Antibody variants against a Bacillota conjugal transfer protein

The target was a conjugal transfer protein from Bacillota, or possibly one domain of it: MQKAANFCVDENGWIHCPECKCRTRTKIKRETVIKFFPIFCPKCKYECLIDVENMNIKLSVEPDIMS

The starting binder was an antibody Fv: VH: QVQLVQSGAEVKKPGSSVKVSCKASGYTYSDAVYNWVRQAPGQGLEYLGIIATYKGNTNYNEKFKGRVTITADKSTSTAYMELSSLRSEDTAVYYCARGSDDSIDFDDNYAVWGQGTMVTVSS VL: DVVMTQSPLSLPVTLGQPASISCRSSQSLTDENGNTSLYWFQQRPGQSPRRLIYQASTRDSGVPDRFSGSGSGTDFTLKISRVEAEDVGVYYCMQDLTTTDTFGQGTKLEIK

In silico complex, binder last:
Amino acid sequence: MQKAANFCVDENGWIHCPECKCRTRTKIKRETVIKFFPIFCPKCKYECLIDVENMNIKLSVEPDIMS
Amino acid sequence: QVQLVQSGAEVKKPGSSVKVSCKASGYTYSDAVYNWVRQAPGQGLEYLGIIATYKGNTNYNEKFKGRVTITADKSTSTAYMELSSLRSEDTAVYYCARGSDDSIDFDDNYAVWGQGTMVTVSS
Amino acid sequence: DVVMTQSPLSLPVTLGQPASISCRSSQSLTDENGNTSLYWFQQRPGQSPRRLIYQASTRDSGVPDRFSGSGSGTDFTLKISRVEAEDVGVYYCMQDLTTTDTFGQGTKLEIK
């Protein structure tokens, strides 16, 4: 399973899908701070949860199987 | 100038499999999302699944999960849809579709359609 | 799955007159960012489907001005201002809001 996803945000604030590069229906601004936000690519059907801060996007959480 | 050309019509027996090809030509870029849809005689359109060739991501309609497999060969710009365990109700025209070019817009989907492939399942 | 319901299913129209096709979705297709996950397709007799409208109201390149799409939320309409002989065929709405794309049942447009 992939551990990293390369999200891009275009000049208009639209998040692009890491699996097919298509613009998604999700738009963010520089002020946007959100956790566990569902993202969906309508073109290739990729889904995940993301955290956003300072125009940086990352996958929200991977389970920690080490305790 | 862009087009999708599908393989020819097939007649199959129940229980067998069919593999339909969809070759793209005239596109500037090889990466794409290919949609597969079918239409039973006199009926509407039904989504089967997709493949996104950039990283190979696939998605299948749950109705066909386990019977449909979608693959692609980027070197030949060809997508394939294979349906197994065929039944008489799988008799339909099978279509592939793709965006108008290598567009990054989410709404440039189903813009170009193949000519369709008739698959007839009969004993 | 999102259920797409079209009406009417059969639409006889006099040449040159307007036609209107309704599509209703089981959940809203409009979001806060101005996206609408609604498409219209035309399938002429014996042909593959052809995309007419995307984002509920945006015409594809090469689609005549007499075709227009409108609506939001769960209710959408495709209108043909003056039906021509070449418009005969079946019209489908479709949604791509979720992982499974779904189509309406189709509306067969005929010249009477």
């Amino acid at each position: 399973m992939q551990k990293a996803a390369n999200f891009c945000v275009d000049e208009n604030g639209w998040i692009h899908c890491p699996e097919c590069k298509c613009r998604t229906r999700t738009k963010i601004k520089r002020e946007t701070v959100i956790k566990f936000f569902p993202i969906f690519c309508p073109k290739c059907k990729y889904e995940c949860l993301i955290d956003v801060e300072n125009m940086n996007i990352k996958l929200s959480v991977e389970p920690d199987i080490m305790s | 100038q862009v087009q999708l050309v599908q393989s020819g019509a097939e007649v199959k027996k129940p229980g067998s499999s069919v593999k339909v090809s969809c070759k793209a030509s005239g596109y500037t870029y090889s990466d794409a999302v290919y949609n597969w849809v079918r239409q039973a005689p006199g009926q509407g359109l039904e989504y089967l699944g997709i493949i996104a060739t950039y990283k190979g991501n696939t998605n299948y309609n749950e109705k066909f999960k386990g019977r449909v497999t979608i693959t692609a060969d980027k070197s030949t710009s060809t997508a394939y849809m294979e349906l197994s365990s065929l039944r008489s109700e799988d008799t339909a025209v099978y279509y592939c579709a793709r965006g108008s070019d290598d567009s990054i817009d989410f709404d440039d989907n189903y813009a170009v359609w193949g000519q369709g492939t008739m698959v007839t399942v009969s004993s | 799955d999102v259920v797409m319901t079209q009406s009417p299913l059969s639409l006889p129209v006099t040449l040159g007159q307007p036609a209107s096709i309704s599509c209703r979705s089981s959940q809203s297709l409009t979001d806060e960012n101005g996206n609408t996950s609604l498409y219209w397709f035309q399938q002429r007799p014996g042909q593959s489907p052809r995309r007419l409208i995307y984002q509920a109201s945006t015409r594809d390149s090469g689609v005549p001005d007499r075709f227009s799409g409108s609506g939001s939320g769960t209710d959408f309409t495709l209108k043909i201002s003056r039906v021509e002989a070449e418009d005969v065929g079946v019209y489908y709405c479709m949604q791509d809001l979720t992982t499974t794309d779904t189509f309406g049942q189709g509306t067969k447009l005929e010249i009477k």

The site lay mostly on target loops, taking in Trp14, His16, much of Pro18 to Lys27, and Pro42 to Cys44, with Phe40, Lys45 and Glu47 on strands. Target residues carry no prefix here, while H: and L: mark the antibody's heavy and light chains, each numbered sequentially. All structures and binding effects below were computed, not measured. Each design was built on and compared with the best so far, called the reference.

The first design combined H:Lys55→Asn, L:Asn35→Leu and L:Ser37→Trp. The lysine had touched Glu19 and hydrogen-bonded to the Pro18 backbone; both light-chain residues had hydrogen-bonded to Arg25. In the modelled complex, this variant bound less favorably than the reference. No reliable pose emerged, but lost hydrogen bonds were a plausible cause.

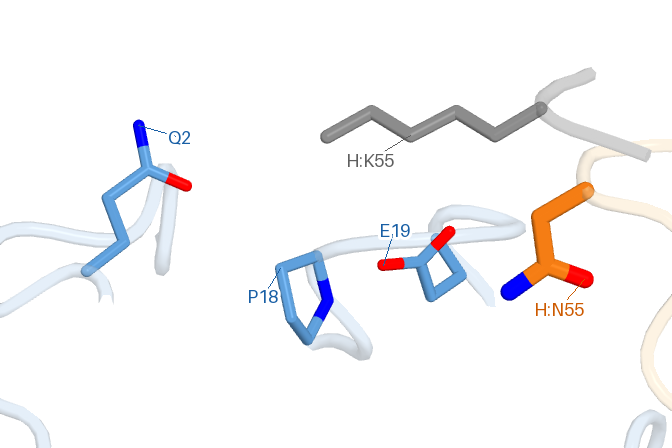
H:Lys55→Asn near Pro18 and Glu19, with the old side chain gray, the new one orange and target residues blue. Only one of the repeated predictions is pictured each time, with dashes for its possible hydrogen bonds; a bond that most other predictions lack is treated as absent in the text.

Next came H:Val33→Asp, H:Phe106→Glu and L:Thr99→Leu. The valine had rested against Lys43 and Cys44, the phenylalanine against Arg23, Arg25 and Pro42, and the threonine against Phe40 and Glu47. The predicted call was far worse. Charging hydrophobic positions may have been costly, though the structure was too uncertain to tell.

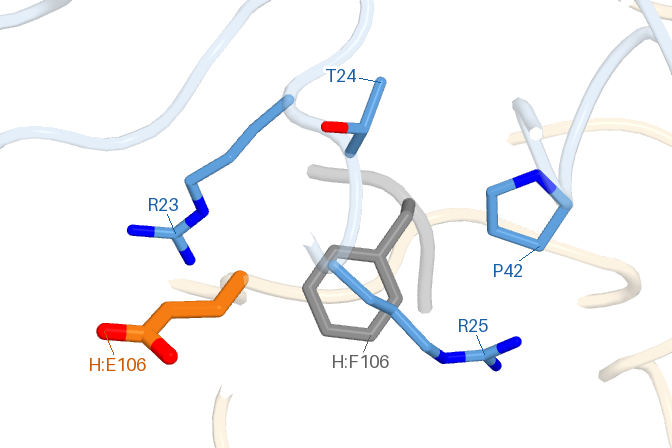
H:Phe106→Glu overlaid on the reference pose, beside Arg23, Arg25 and Pro42.

H:Tyr54→Phe altered a ring lying along Glu19, Cys20 and Lys21, while L:Asp31→Leu replaced a residue grazing Arg25. The pair was worth a look because it left predicted binding about the same. The ring kept its contacts without the hydroxyl. Leucine settled against Arg25, but L:Asn33 and L:Asn35 lost contacts, perhaps cancelling any gain.

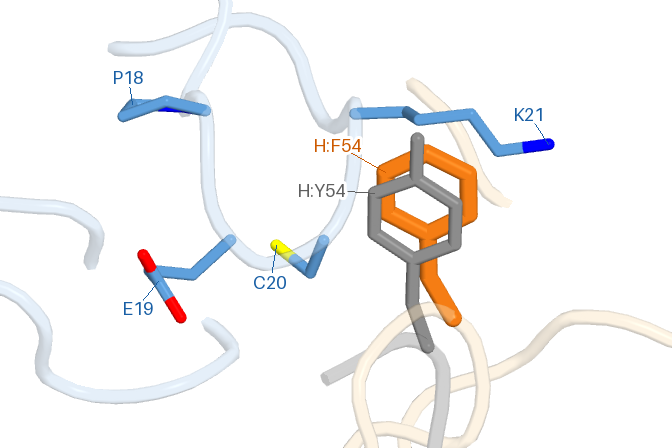
H:Tyr54→Phe beside Glu19, Cys20 and Lys21.

Another design joined H:Ile50→Met, H:Asp108→Glu and L:Asn33→Glu. The isoleucine had touched Cys44, the aspartate's backbone had bonded to Lys43, and the asparagine had met Trp14 and the Arg25 backbone. The prediction suggested a less potent binder. Without a dependable pose, no single substitution could be blamed.

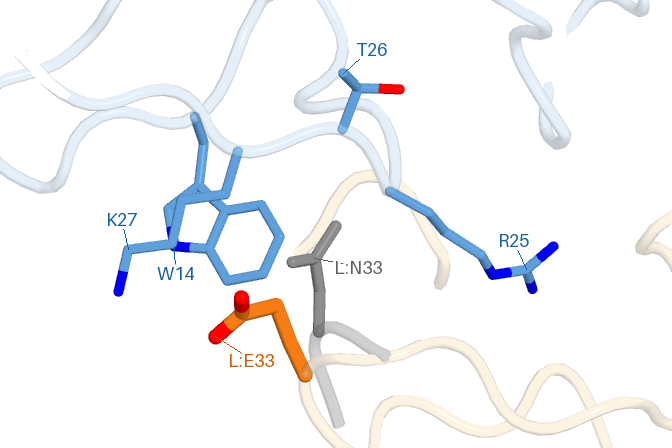
L:Asn33→Glu overlaid on the reference pose, near Trp14 and Arg25.

H:Phe106→Val shrank the side chain facing Arg23, Arg25 and Pro42, and L:Thr98→Gln changed one skimming Phe40 and Lys45. In sum, predicted binding hardly moved. Valine kept Arg23 and Pro42 and traded Arg25 for Cys22, suggesting that an aromatic ring was dispensable here. The glutamine stayed peripheral.

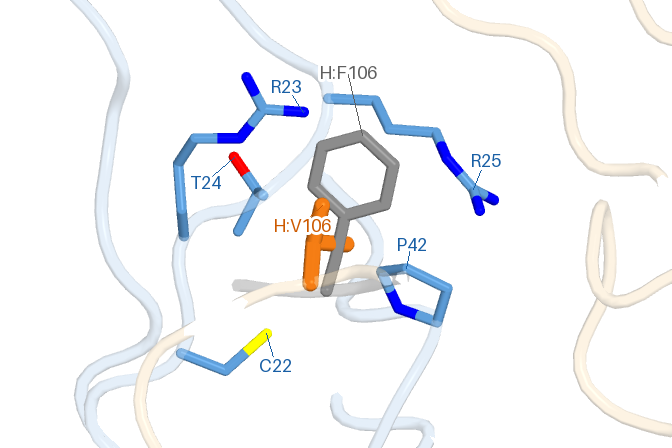
H:Phe106→Val among Cys22, Arg23, Arg25 and Pro42.

H:Asp31→Tyr replaced a CDR-H1 residue that only just reached Lys21. The variant was computed to bind about as favorably as the reference. Tyrosine leaned on Lys21, but H:Tyr54 lost touch with Cys20, possibly an even exchange.

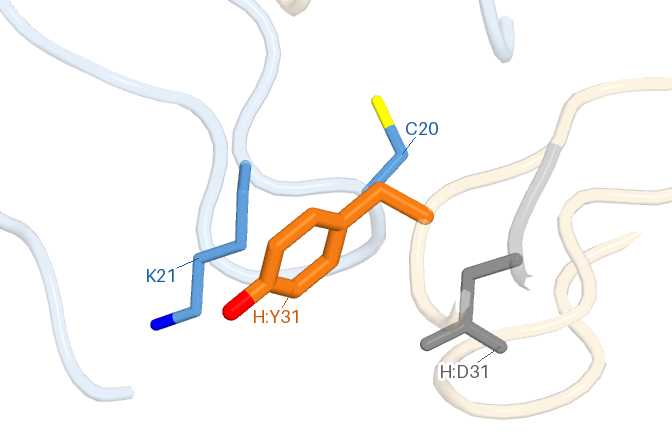
H:Asp31→Tyr next to Cys20 and Lys21.

H:Ala52→Phe and H:Asn109→Tyr placed rings at lightly engaged positions, the first near Glu19, Cys20 and Cys44, the second near Pro42 and Lys43. The computed verdict was worse. The pose was unresolved, but there may have been too little room for the added bulk.

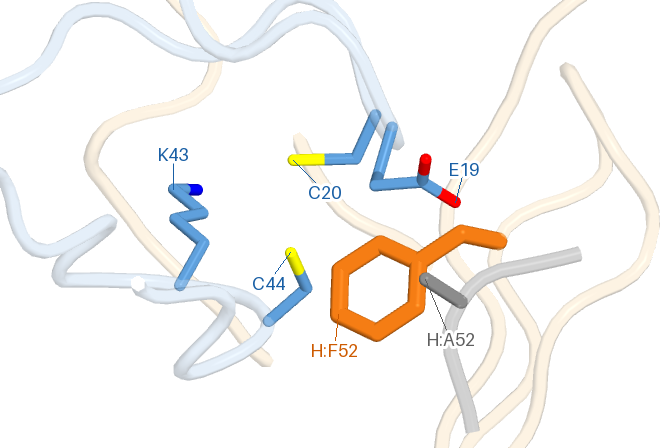
H:Ala52→Phe near Glu19, Cys20 and Cys44.

H:Tyr54→Thr, H:Asn59→Gln and L:Thr98→Tyr followed. The tyrosine had covered Glu19 to Lys21, the asparagine had lain against Lys45, and the threonine had brushed Phe40 and Lys45. This set was notable for impairing predicted binding. Losing the ring that phenylalanine had preserved was one possible cause, though no trustworthy structure was available to check.

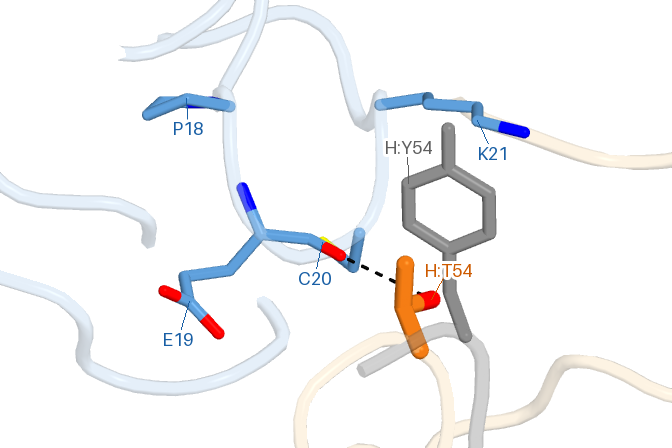
H:Tyr54→Thr alongside Glu19, Cys20 and Lys21.

H:Ile50→Asp, on its own, changed a CDR-H2 side chain resting on Cys44. It was expected to make the binder less potent, and it gave no clear pose. Aspartate is costly to remove from water and probably made a poor replacement in a nonpolar contact.

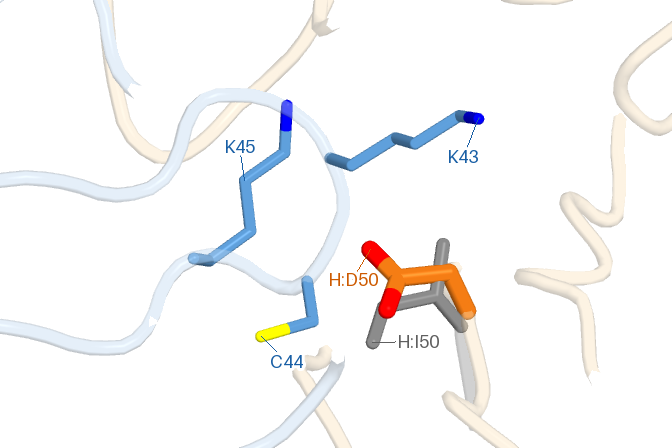
H:Ile50→Asp facing Lys43, Cys44 and Lys45.

L:Asn33→Asp swapped an acid for the amide that touched Trp14 and hydrogen-bonded to the Arg25 backbone. The direction of predicted binding was downward. The new geometry was uncertain, but an aspartate side chain, like the glutamate tried earlier, cannot donate a hydrogen bond, which could explain the loss.

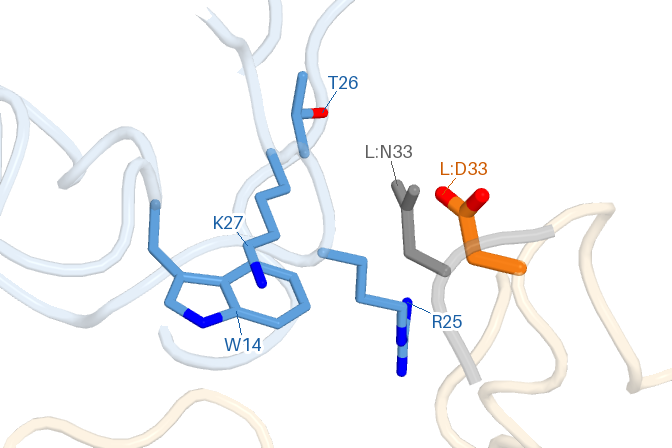
L:Asn33→Asp near Trp14, Arg25 and Lys27.

H:Ala52→Tyr enlarged the small residue bordering Glu19, Cys20 and Cys44, this time with nothing else changed. The prediction came back far worse. The complex could not be placed reliably, but alongside the phenylalanine design, this pointed to a space too tight for a ring.

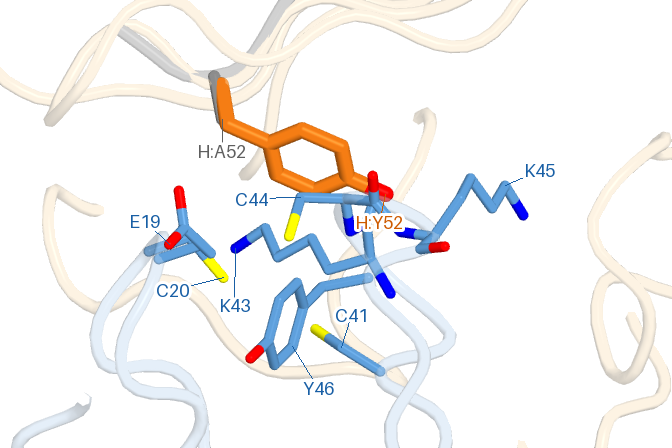
H:Ala52→Tyr overlaid on the reference pose, among Glu19, Cys20 and Cys44.

L:Thr99→Arg replaced the CDR-L3 residue lying against Phe40 and Glu47. The predicted call was better, and this design became the reference. Arginine formed a salt bridge with Glu47, which probably outweighed the loss of a backbone hydrogen bond from H:Ser103 to Lys43.

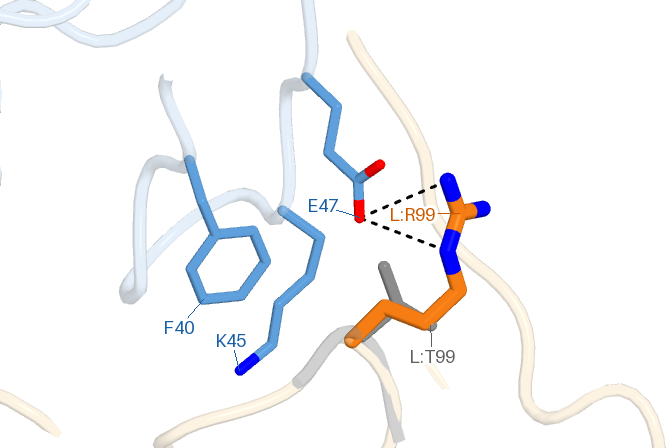
L:Thr99→Arg with Phe40, Lys45 and Glu47.

L:Ser37→Glu put an acid where serine had hydrogen-bonded to Arg25. It deserved attention because it weakened predicted binding. Glutamate did form a salt bridge with Arg25, and some backbone bonds appeared elsewhere, but H:Lys55 and H:Asp108 lost their hydrogen bonds and L:Asn35 left Trp14. Accommodating the longer side chain may have shifted the wider interface.

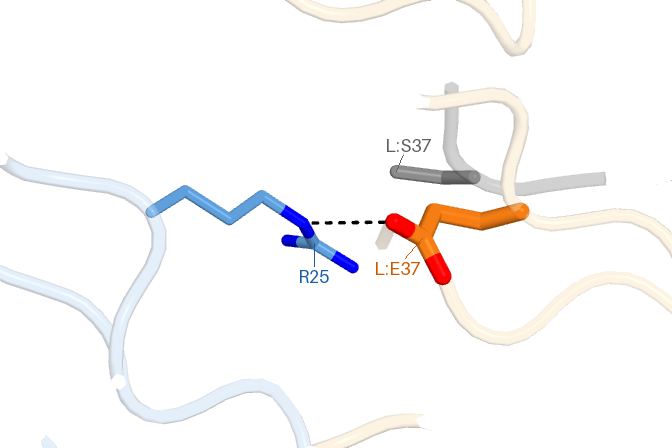
L:Ser37→Glu beside Arg25.

H:Ile104→Asn and H:Phe106→Pro both fell in CDR-H3. In the reference, isoleucine had bonded to Arg23 backbone to backbone, and phenylalanine had touched Arg23 and Pro42. The pair was predicted to make the binder more potent and was carried forward. Asparagine kept the backbone bond and reached Lys21, while proline sat against Cys22 and Arg23. H:Asp107 gained a salt bridge to Arg25 as H:Asp105 lost its own to Arg23, so a reshaped loop may have been responsible.

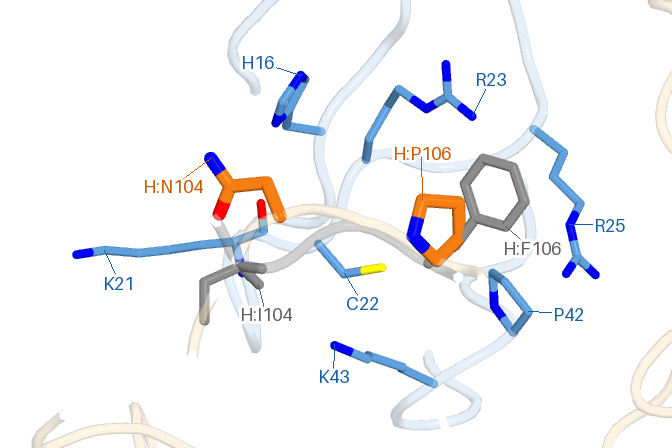
H:Ile104→Asn and H:Phe106→Pro near Lys21, Cys22, Arg23 and Arg25.

H:Asn57→Tyr, H:Asn104→Pro and L:Leu97→Lys came next. The asparagines had bonded to the backbones of Cys44 and Arg23 respectively, and the leucine had grazed Phe40. Overall, predicted binding stayed level. Tyrosine exchanged its hydrogen bond for packing against Glu19, Cys44 and Tyr46, perhaps a fair trade. Proline retained the Arg23 bond, and lysine remained marginal.

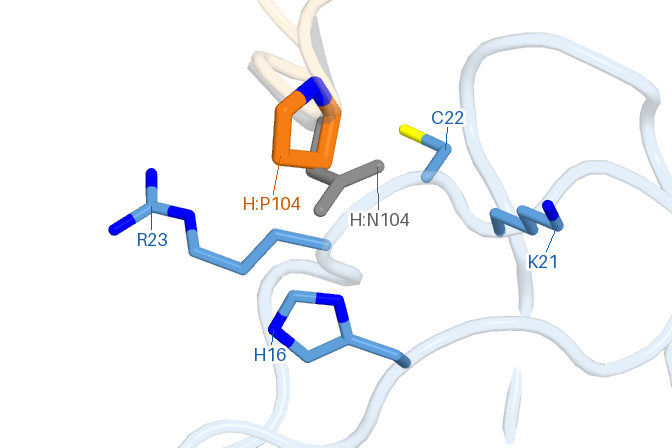
H:Asn104→Pro with His16, Cys22 and Arg23.

H:Ala52→Ser, H:Asn104→Asp and H:Asn109→Val were then combined. H:Asn104 had engaged Lys21 and Arg23, whereas H:Ala52 had merely skirted Glu19, Cys20 and Cys44, as H:Asn109 had Pro42 and Lys43. In the modelled complex, the variant bound more favorably, and it became the reference. Serine stayed in light contact, aspartate met His16 while keeping the Arg23 backbone bond, and valine pressed against Lys43. H:Asn57 also settled onto Cys44. Closer packing may have helped, though no substitution was tested alone.

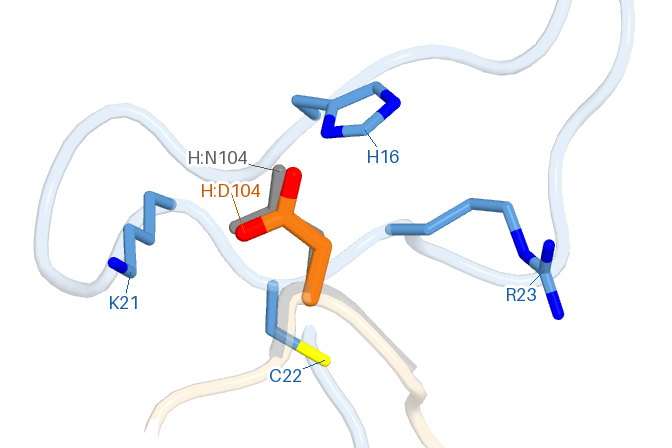
H:Asn104→Asp with His16, Lys21 and Arg23.

H:Asp107→Tyr removed the acid paired with Arg25, and L:Arg99→Trp replaced an arginine that by now only brushed Phe40, Lys45 and Glu47. The computed verdict was far worse. No convincing pose was found; lost charge pairing and excess bulk were both possible reasons.

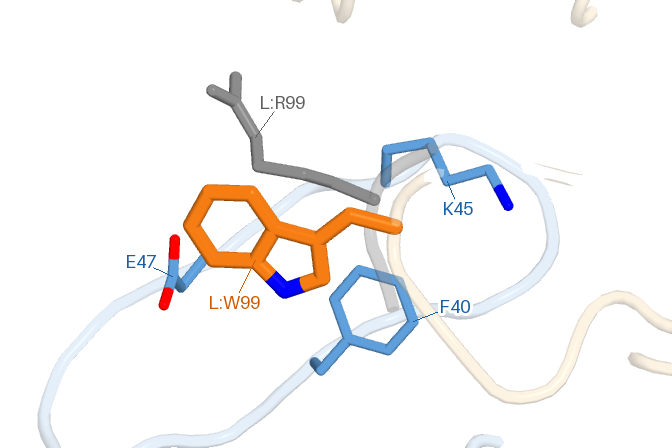
L:Arg99→Trp near Phe40, Lys45 and Glu47.

H:Asp104→Pro changed the residue touching His16 and bonded to the Arg23 backbone. It was informative because predicted binding scarcely changed, leaving the reference in place. Proline kept the same contacts, suggesting that the backbone mattered more here than the charge.

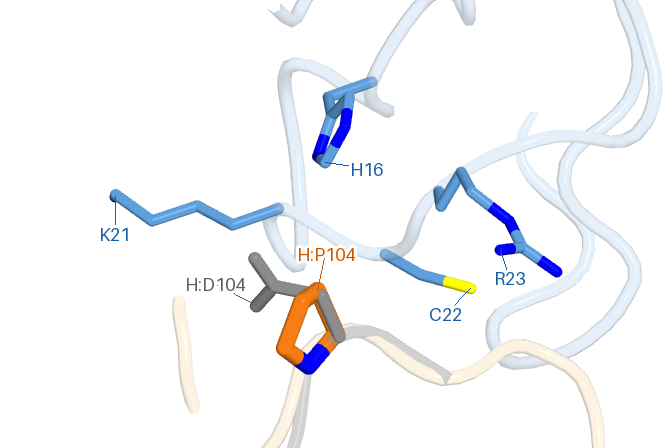
H:Asp104→Pro beside His16 and Arg23.

The best design overall carried H:Ala52→Ser, H:Ile104→Asp, H:Phe106→Pro, H:Asn109→Val and L:Thr99→Arg. It was predicted to bind far better than the start, with moderate confidence in its modelled interface.

Its sequence was: VH: QVQLVQSGAEVKKPGSSVKVSCKASGYTYSDAVYNWVRQAPGQGLEYLGIISTYKGNTNYNEKFKGRVTITADKSTSTAYMELSSLRSEDTAVYYCARGSDDSDDPDDVYAVWGQGTMVTVSS VL: DVVMTQSPLSLPVTLGQPASISCRSSQSLTDENGNTSLYWFQQRPGQSPRRLIYQASTRDSGVPDRFSGSGSGTDFTLKISRVEAEDVGVYYCMQDLTRTDTFGQGTKLEIK

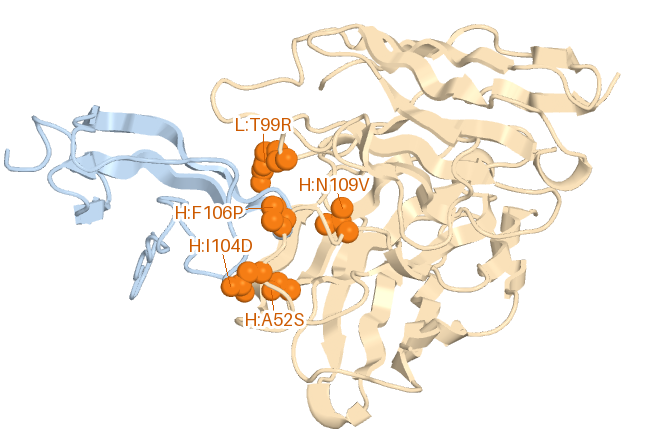
The whole final complex, with the target pale blue, the binder pale orange and side chains that differ from the start as orange spheres.

Against this target, the predictions favored acids facing the basic residues: H:Asp102 at Lys21, H:Asp107 and L:Asp96 at Arg25, and L:Asp101 at Lys45. Arg25 also drew on neutral hydrogen-bonding partners, namely L:Asn33, L:Asn35, L:Ser37 and L:Tyr39. Near Glu47, L:Arg99 was favored, although its salt bridge did not persist in the final model.

The preferred models set hydrophobic H:Val33, H:Ile50 and H:Val109 against the Lys43 and Cys44 patch, H:Pro106 against Cys22 and Arg23, and a ring at H:54 against Cys20. They kept H:52 small, while H:104 accepted varied side chains, all retaining its backbone bond to Arg23. The predictions argued against aromatic bulk at H:52 and against acids at H:50, L:33 or L:37, even with positive charge close by on the target.